Biochemist: One aspartate stands out at this site, a lone charge in a loop beside mostly hydrophobic strands. It belongs to our target, a Pollen Ole e 1 allergen and extensin family protein from Brassicaceae.

The target's sequence is: MLKPNVFLLYMFLIIASLYSISHSLSLLGFQINIRGIVRCSLTGDPNAPPVSGSVVNLVCANETTNLSGVLTDPTGAFNFTLKFSDTLLYDPSYCVVEANLPAGNCSLSPPNGTLTATVKLVNVFVTSALVTLNCITGPFVQN

The starting design, a 74-residue minibinder, is: QLIEIRVPDPLNQKTLVRTIAAILRLFSRLGLARPGTTIRVRLISEEDPRDSIDLRITFSEDEDGDPVYRIDIL

Modelled complex:
Amino acid sequence: MLKPNVFLLYMFLIIASLYSISHSLSLLGFQINIRGIVRCSLTGDPNAPPVSGSVVNLVCANETTNLSGVLTDPTGAFNFTLKFSDTLLYDPSYCVVEANLPAGNCSLSPPNGTLTATVKLVNVFVTSALVTLNCITGPFVQN
Amino acid sequence: QLIEIRVPDPLNQKTLVRTIAAILRLFSRLGLARPGTTIRVRLISEEDPRDSIDLRITFSEDEDGDPVYRIDIL
Repeated sequence: MLKPNVFLLYMFLIIASLYSISHSLSLLGFQINIRGIVRCSLTGDPNAPPVSGSVVNLVCANETTNLSGVLTDPTGAFNFTLKFSDTLLYDPSYCVVEANLPAGNCSLSPPNGTLTATVKLVNVFVTSALVTLNCITGPFVQN
Repeated sequence: QLIEIRVPDPLNQKTLVRTIAAILRLFSRLGLARPGTTIRVRLISEEDPRDSIDLRITFSEDEDGDPVYRIDIL
């Protein structure tokens, strides 16, 4: 009988922790950082030149929201920082990032005027008061 | 040390965030979260054991001595 009480304790703690996830998340603040680079390509070419001055918007789930537009900097980079108290609507897996083209020195014009990129979680940083989700975008591609 | 945990859908980012929170609470309550230590966790899909994701959890402290966790998705 190899460690049945340790196994039962482990299973209990896993189950209890799963029920506690939503309560812990309710008691902590959430912050999402989303970073990426917009490039002058319709196909996500990582070697394409960056696009400065593109308006970038975050669009999430079935609850589309045009959160404050952010401009790409001279390196084509942008950063969203979002704070949530407790909502599943801001799960990064249900969000995309839209970048407007043409912009800056990029004359490409996608059919819908935007490129889109998915959001991937890279790491999580947890303190006693805040959970930070650090995300990057995938390549920006036409719709 | 590698800890393996079976979960319903480890590749879903929403489930992953919830699982990470549960793991951190568990390790904190068990006193396993000592500053300067690193624990590897493998989340294995209950539906398909070939689907898995590896986490590296690093424990540290902030300036006030409160615990800080960094979870890297490998």

How do they fit together?

Structural biologist: The binder's fourth strand pairs with a target strand, with Y69, I71 and I73 making backbone hydrogen bonds to target V126, V124 and V122. On the binder's first helix, Q13 hydrogen-bonds to the backbone of target V119 and L121, K14 lies against that aspartate, D91, and V17 and L24 meet target L133 and V126. All structures and binding effects here are computed, and only experiments could confirm them.

Biochemist: With that design as the baseline, what does R18Y/I20V do?

Structural biologist: The modelled interface deteriorates. Both positions are on the first helix, where R18 has no stable contact and I20 only grazes target V124. The mutant cannot be placed reliably on the target, so I can't assign the loss to either change.

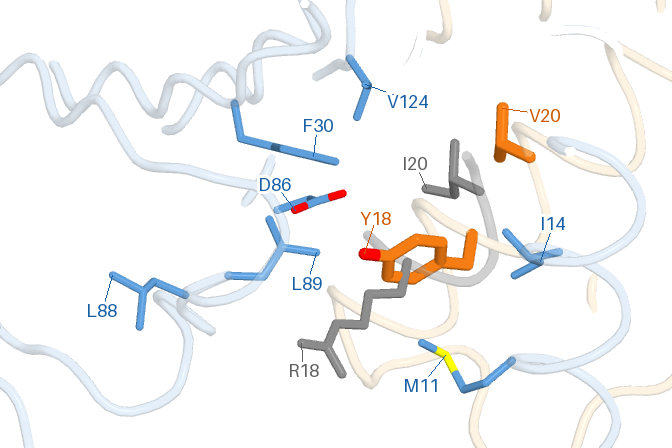
R18Y/I20V near target F30, L88 and V124, with old side chains gray, new ones orange and target residues blue. These views use one predicted model apiece and draw its polar contacts as dashes; the text goes by what most predictions agree on, which may be fewer bonds.

Biochemist: What about N12T, in the loop before that helix?

Structural biologist: The modelled interface holds about level. The binder shifts, but neither asparagine nor threonine keeps a contact with the target, and the baseline stays.

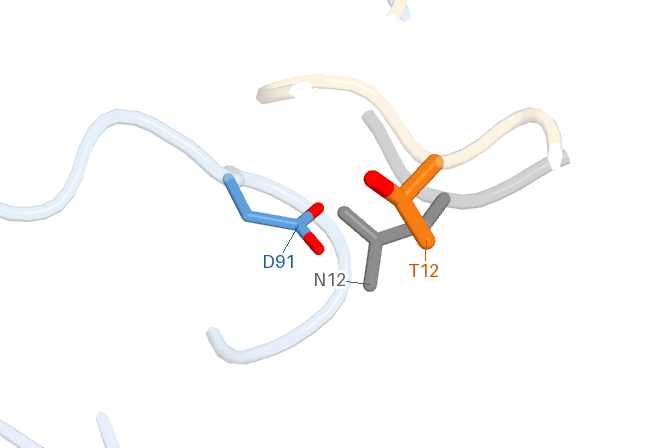
N12T with target D91.

Biochemist: And I20A/A21K, within the helix?

Structural biologist: Here the modelled interface deteriorates. In the baseline, I20 brushes target V124, and A21 brushes target I21 and L25. Shrinking one side chain and charging the other could both be unwelcome among these hydrophobic neighbours, but there is no trustworthy pose to check that against.

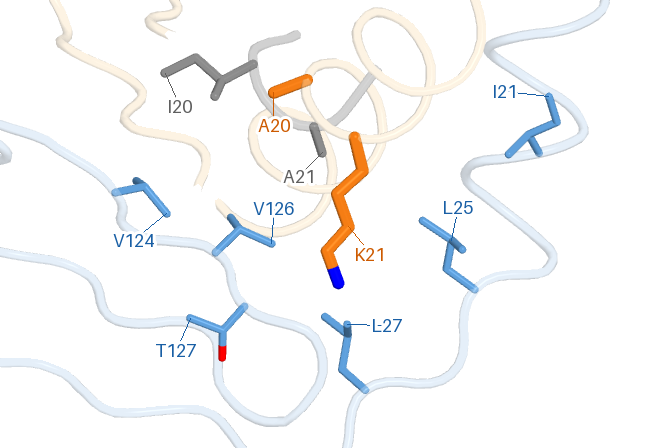
I20A/A21K with target I21, L25, V124 and V126.

Biochemist: How does A21L fare?

Structural biologist: The modelled interface improves greatly. Where alanine hardly reaches the target, leucine rests against its L25, and binder K14 gains a hydrogen bond to the backbone of target L88. The longer nonpolar side chain probably fills space that alanine leaves empty. This mutant becomes the baseline.

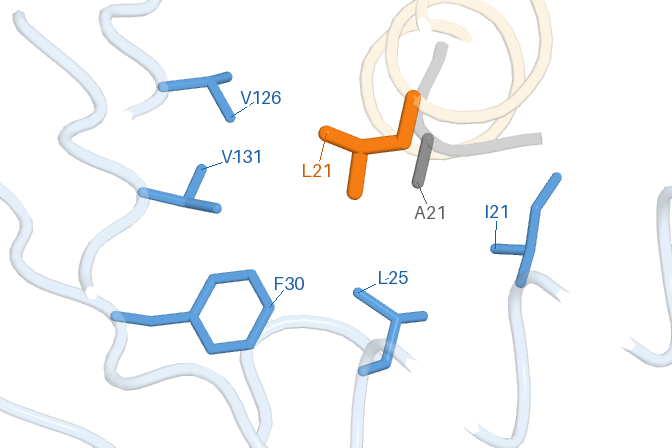
A21L with target I21, L25, F30, V126 and V131.

Biochemist: What happens with Q13N/K14M, near the start of the helix?

Structural biologist: The modelled interface improves. The shorter N13 trades glutamine's hydrogen bond to the target L121 backbone for one to D91, and lies against both residues. M14 gives up lysine's bond and packing at target L88, settling against L89 and D91, while binder L21 now meets target V126. An amide suits a carboxylate and methionine suits a leucine, though I can't divide the credit. Both changes join the baseline.

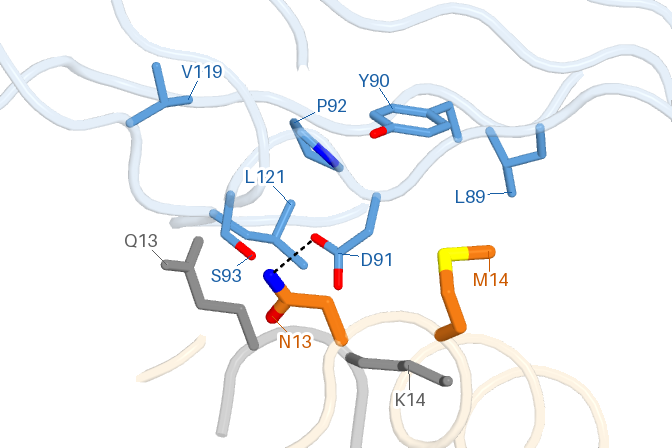
Q13N/K14M with target L89, D91, V119 and L121.

Biochemist: What does N12T do on this baseline?

Structural biologist: This time the modelled interface deteriorates. N12 has no lasting contact and T12 just skims target D91, which hardly explains the loss. A change tolerated in one background can evidently cost something in another, so N12 stays.

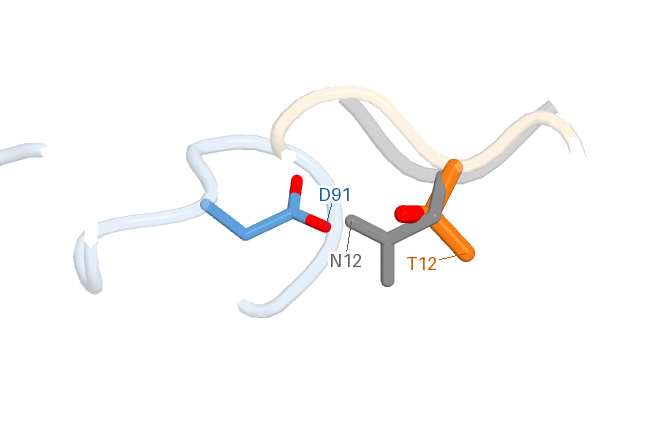
N12T beside target D91, with the old binder laid onto the new pose.

Biochemist: And L30F, farther along the helix?

Structural biologist: It leaves the modelled interface much as it is. Leucine's faint contact with target L9 disappears, and the ring finds no steady partner. As the binder shifts, its M14 picks up target L88 and its L21 picks up V131, without net benefit, so we keep the baseline.

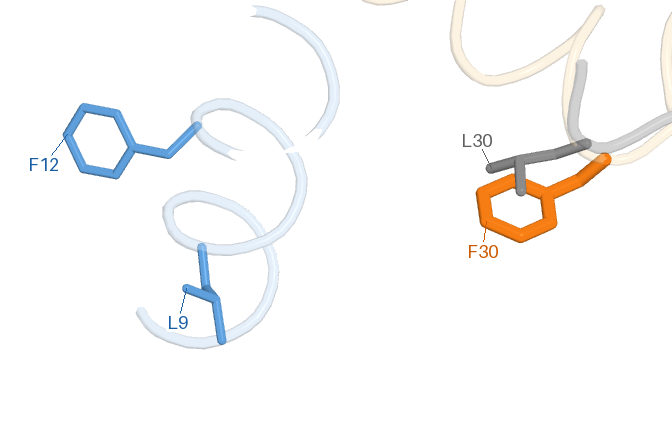
L30F with target L9 and F12.

Biochemist: What comes of M14S/L26E, both on the helix?

Structural biologist: The modelled interface is essentially unchanged. In a shifted pose, serine only grazes target L88, Y90 and D91, replacing methionine's fuller packing, and E26 loses leucine's contact with target L13. Either those contacts matter little or the effects offset each other. This mutant isn't adopted.

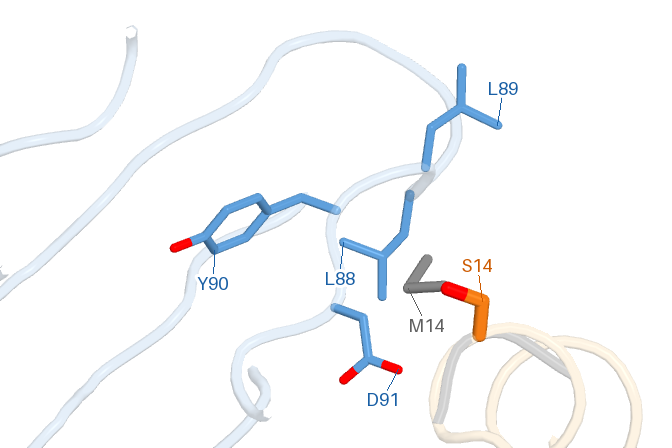
M14S with target L88, L89, Y90 and D91, the old binder laid onto the new pose.

Biochemist: How about L21N/R70I, spanning the helix and the pairing strand?

Structural biologist: With that pair, the modelled interface deteriorates. N21 loses leucine's contact with target V126, whereas I70 lies against target F125 just as arginine does. The pose moves, and binder D72 gains a hydrogen bond to target N123. I suspect the polar amide is poorly suited to leucine's hydrophobic surroundings, although the changes aren't separated.

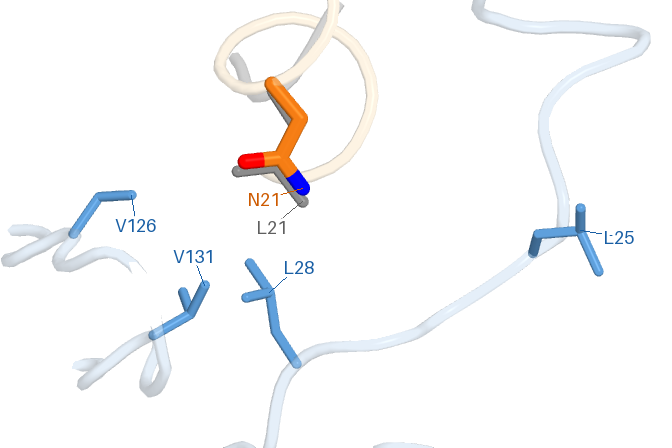
L21N with target L25, L28, V126 and V131.

Biochemist: And P8G/R25K?

Structural biologist: The modelled interface neither improves nor deteriorates appreciably. Loop position 8 and helix position 25 hold no contact with the target before or after. The binder moves, but the baseline stands.

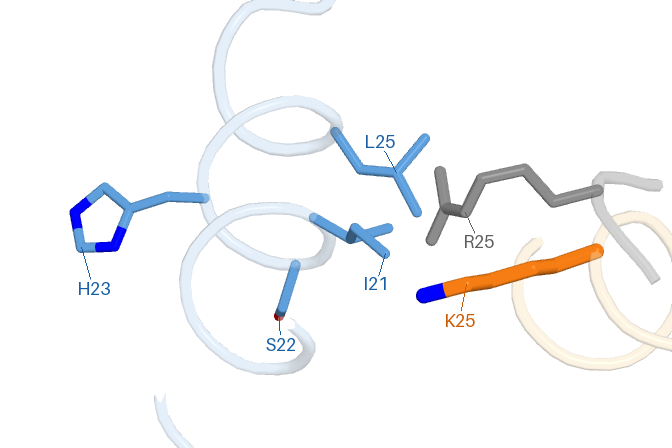
R25K with target I21, S22, H23 and L25.

Biochemist: What about V17L/L21K, a helical turn apart?

Structural biologist: The modelled interface deteriorates sharply. L17 still meets target L133, but K21 loses V126. In the shifted pose, binder N13 no longer rests on target L121, though binder V68 gains target T127. Placing a charge against a nonpolar patch is the likely cost, and the bulkier L17 may contribute.

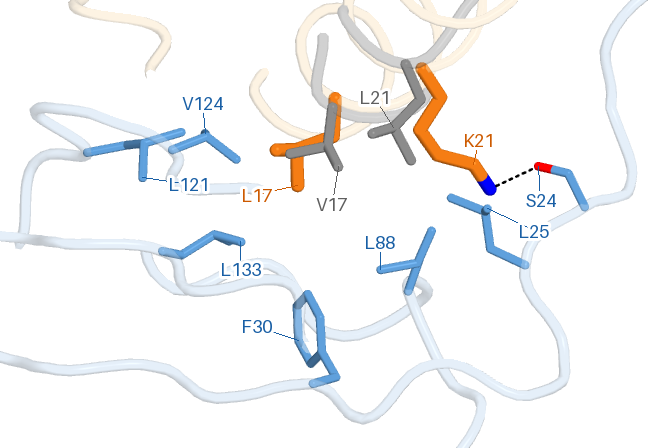
V17L/L21K with target L25, F30, L121 and L133.

Biochemist: What does D72H do on the pairing strand?

Structural biologist: It makes little difference to the modelled interface. The pose shifts, yet histidine only skims target V122 and N123, as aspartate does. The negative charge seems dispensable, but the baseline keeps D72.

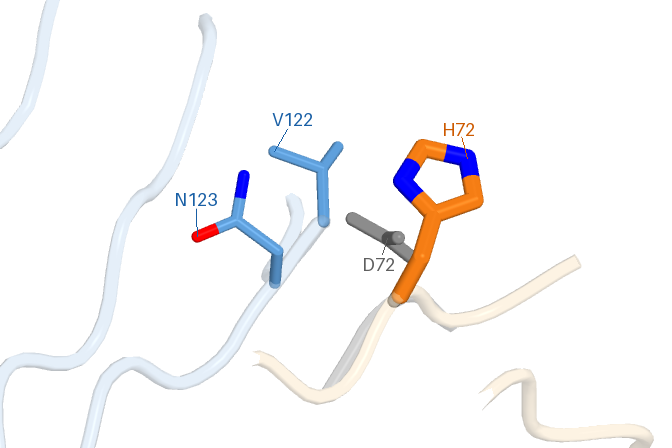
D72H with target V122 and N123.

Biochemist: And R25P/L26E, in the helix?

Structural biologist: The modelled interface improves, and this mutant becomes the baseline. Neither P25 nor E26 holds a target contact, and leucine's packing against target L13 is lost. The gains lie elsewhere, with binder L21 reaching target V131 and binder V68 reaching T127. Proline can bend a helix and might alter how it sits, but the contacts don't establish a cause or isolate either change.

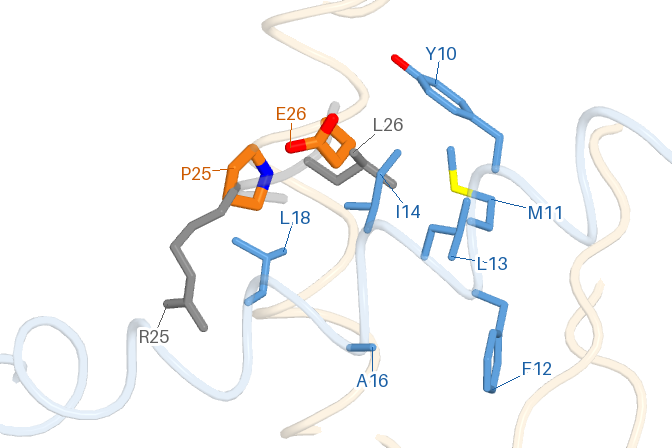
R25P/L26E with target F12, L13, I14 and A16.

Biochemist: How does N13I/R70Q fare?

Structural biologist: The modelled interface deteriorates. Isoleucine loses the hydrogen bond to target D91, instead lying against P92 and L121 and bonding through its backbone to S93. Q70 retains target F125. As the binder shifts, its N12 bonds to D91 and its M14 swaps target L89 for L88. Losing the amide at 13 is the more plausible cause, but this mutant alone can't show that.

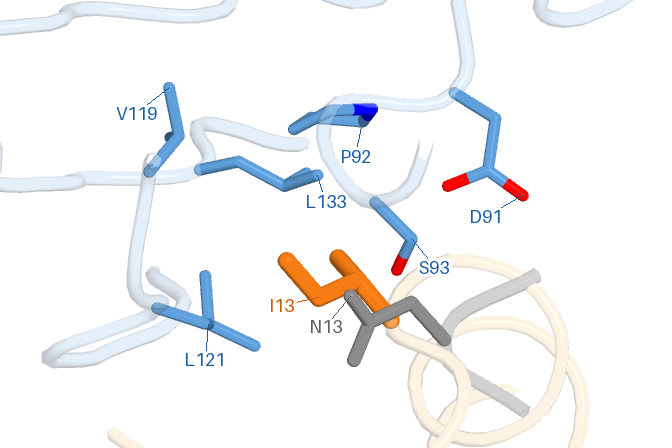
N13I with target D91, P92, S93 and L121.

Biochemist: What about R18K/L30V?

Structural biologist: The modelled interface stays roughly the same. Neither helix position engages the target steadily with its old or new side chain, so these conservative changes have little to disturb. We don't carry them forward.

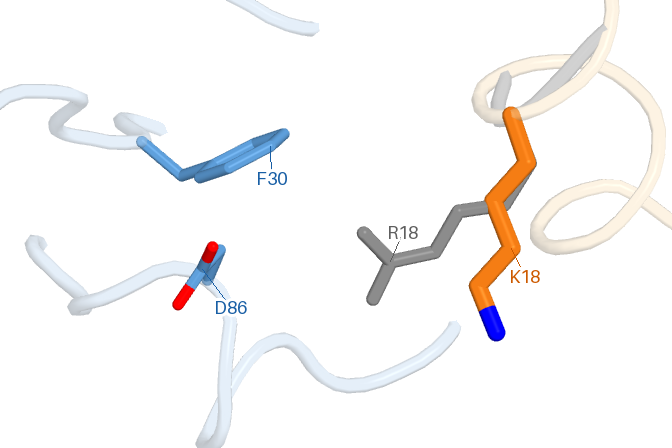
R18K with target F30 and D86.

Biochemist: And R70Q by itself?

Structural biologist: There is no real difference in the modelled interface, so the baseline stays. Glutamine lies against target F125 as arginine does, and new hydrogen bonds to target N123, from the binder's I71 backbone and D72, bring no clear gain. That points to N13I as the costly change in the earlier pair.

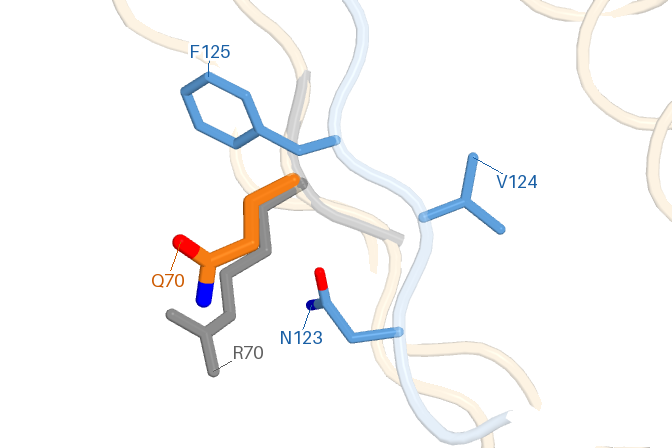
R70Q with target N123, V124 and F125.

Biochemist: What does N13W do?

Structural biologist: The modelled interface deteriorates. Tryptophan spreads over target D91, P92, L121 and L133, but the hydrogen bond to D91 is gone and the pose shifts. As with isoleucine, nonpolar packing apparently cannot replace a small amide paired with the carboxylate.

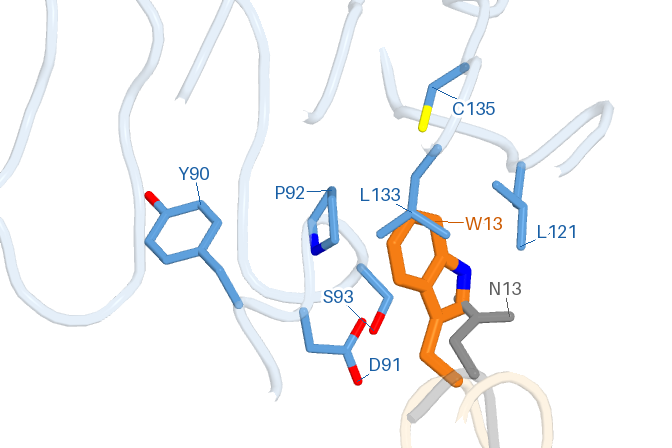
N13W with target D91, P92, L121 and L133.

Biochemist: And L2I, on the binder's first strand?

Structural biologist: The modelled interface is about as before. Neither isomer engages the target, and the baseline keeps leucine.

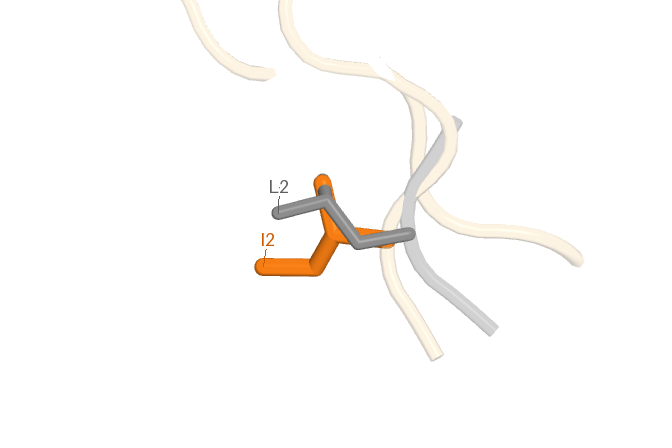
L2I, with no target residue close enough to be drawn.

Biochemist: Which design comes out best overall?

Structural biologist: The one carrying Q13N/K14M/A21L/R25P/L26E. Its modelled interface is greatly improved over the start, and the pose is predicted with confidence.

Its sequence is: QLIEIRVPDPLNNMTLVRTILAILPEFSRLGLARPGTTIRVRLISEEDPRDSIDLRITFSEDEDGDPVYRIDIL

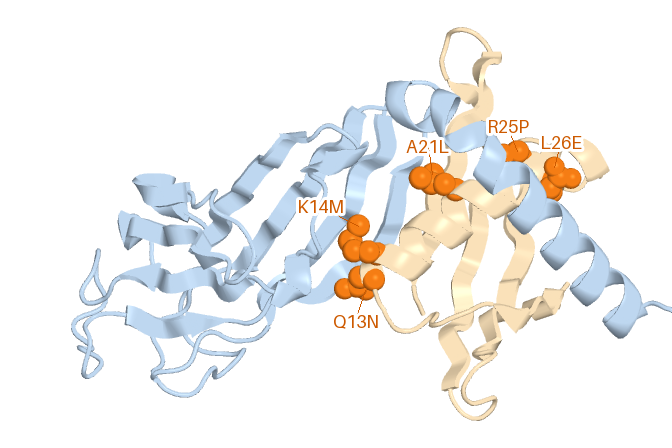
The whole final complex, with the target pale blue, the binder pale orange and side chains that differ from the start shown as orange spheres.

Biochemist: So what does this target want from a binder?

Structural biologist: The predictions favor a paired strand with a hydrophobic helix face beside it. Binder Y69, I71 and I73 hold the backbone pairing with target V126, V124 and V122 and add nonpolar packing, though none is varied here. Binder V68 lies against target F125 and T127. Position 70 also covers F125, and glutamine serves about as well there as arginine.

On the helix, the clearest preference is leucine at 21, which ends up against target F30, V126 and V131, flanked by binder V17 on target L133 and binder L24 on V126. At 13, the predictions favor a small amide that can hydrogen-bond to target D91. Methionine at 14 lies along target L89, Y90 and D91, but the case for needing it is weaker. P25 and E26 help as a pair, apparently indirectly.

They disfavor isoleucine or tryptophan at 13, and threonine at 12 once N13, M14 and L21 are present. Every mutant with a polar or charged residue at 21, or a smaller one at 20, also does worse, though each carries a second change. The modelled interface is best served by nonpolar side chains against the target's hydrophobic strands and a compact hydrogen-bond donor at its aspartate.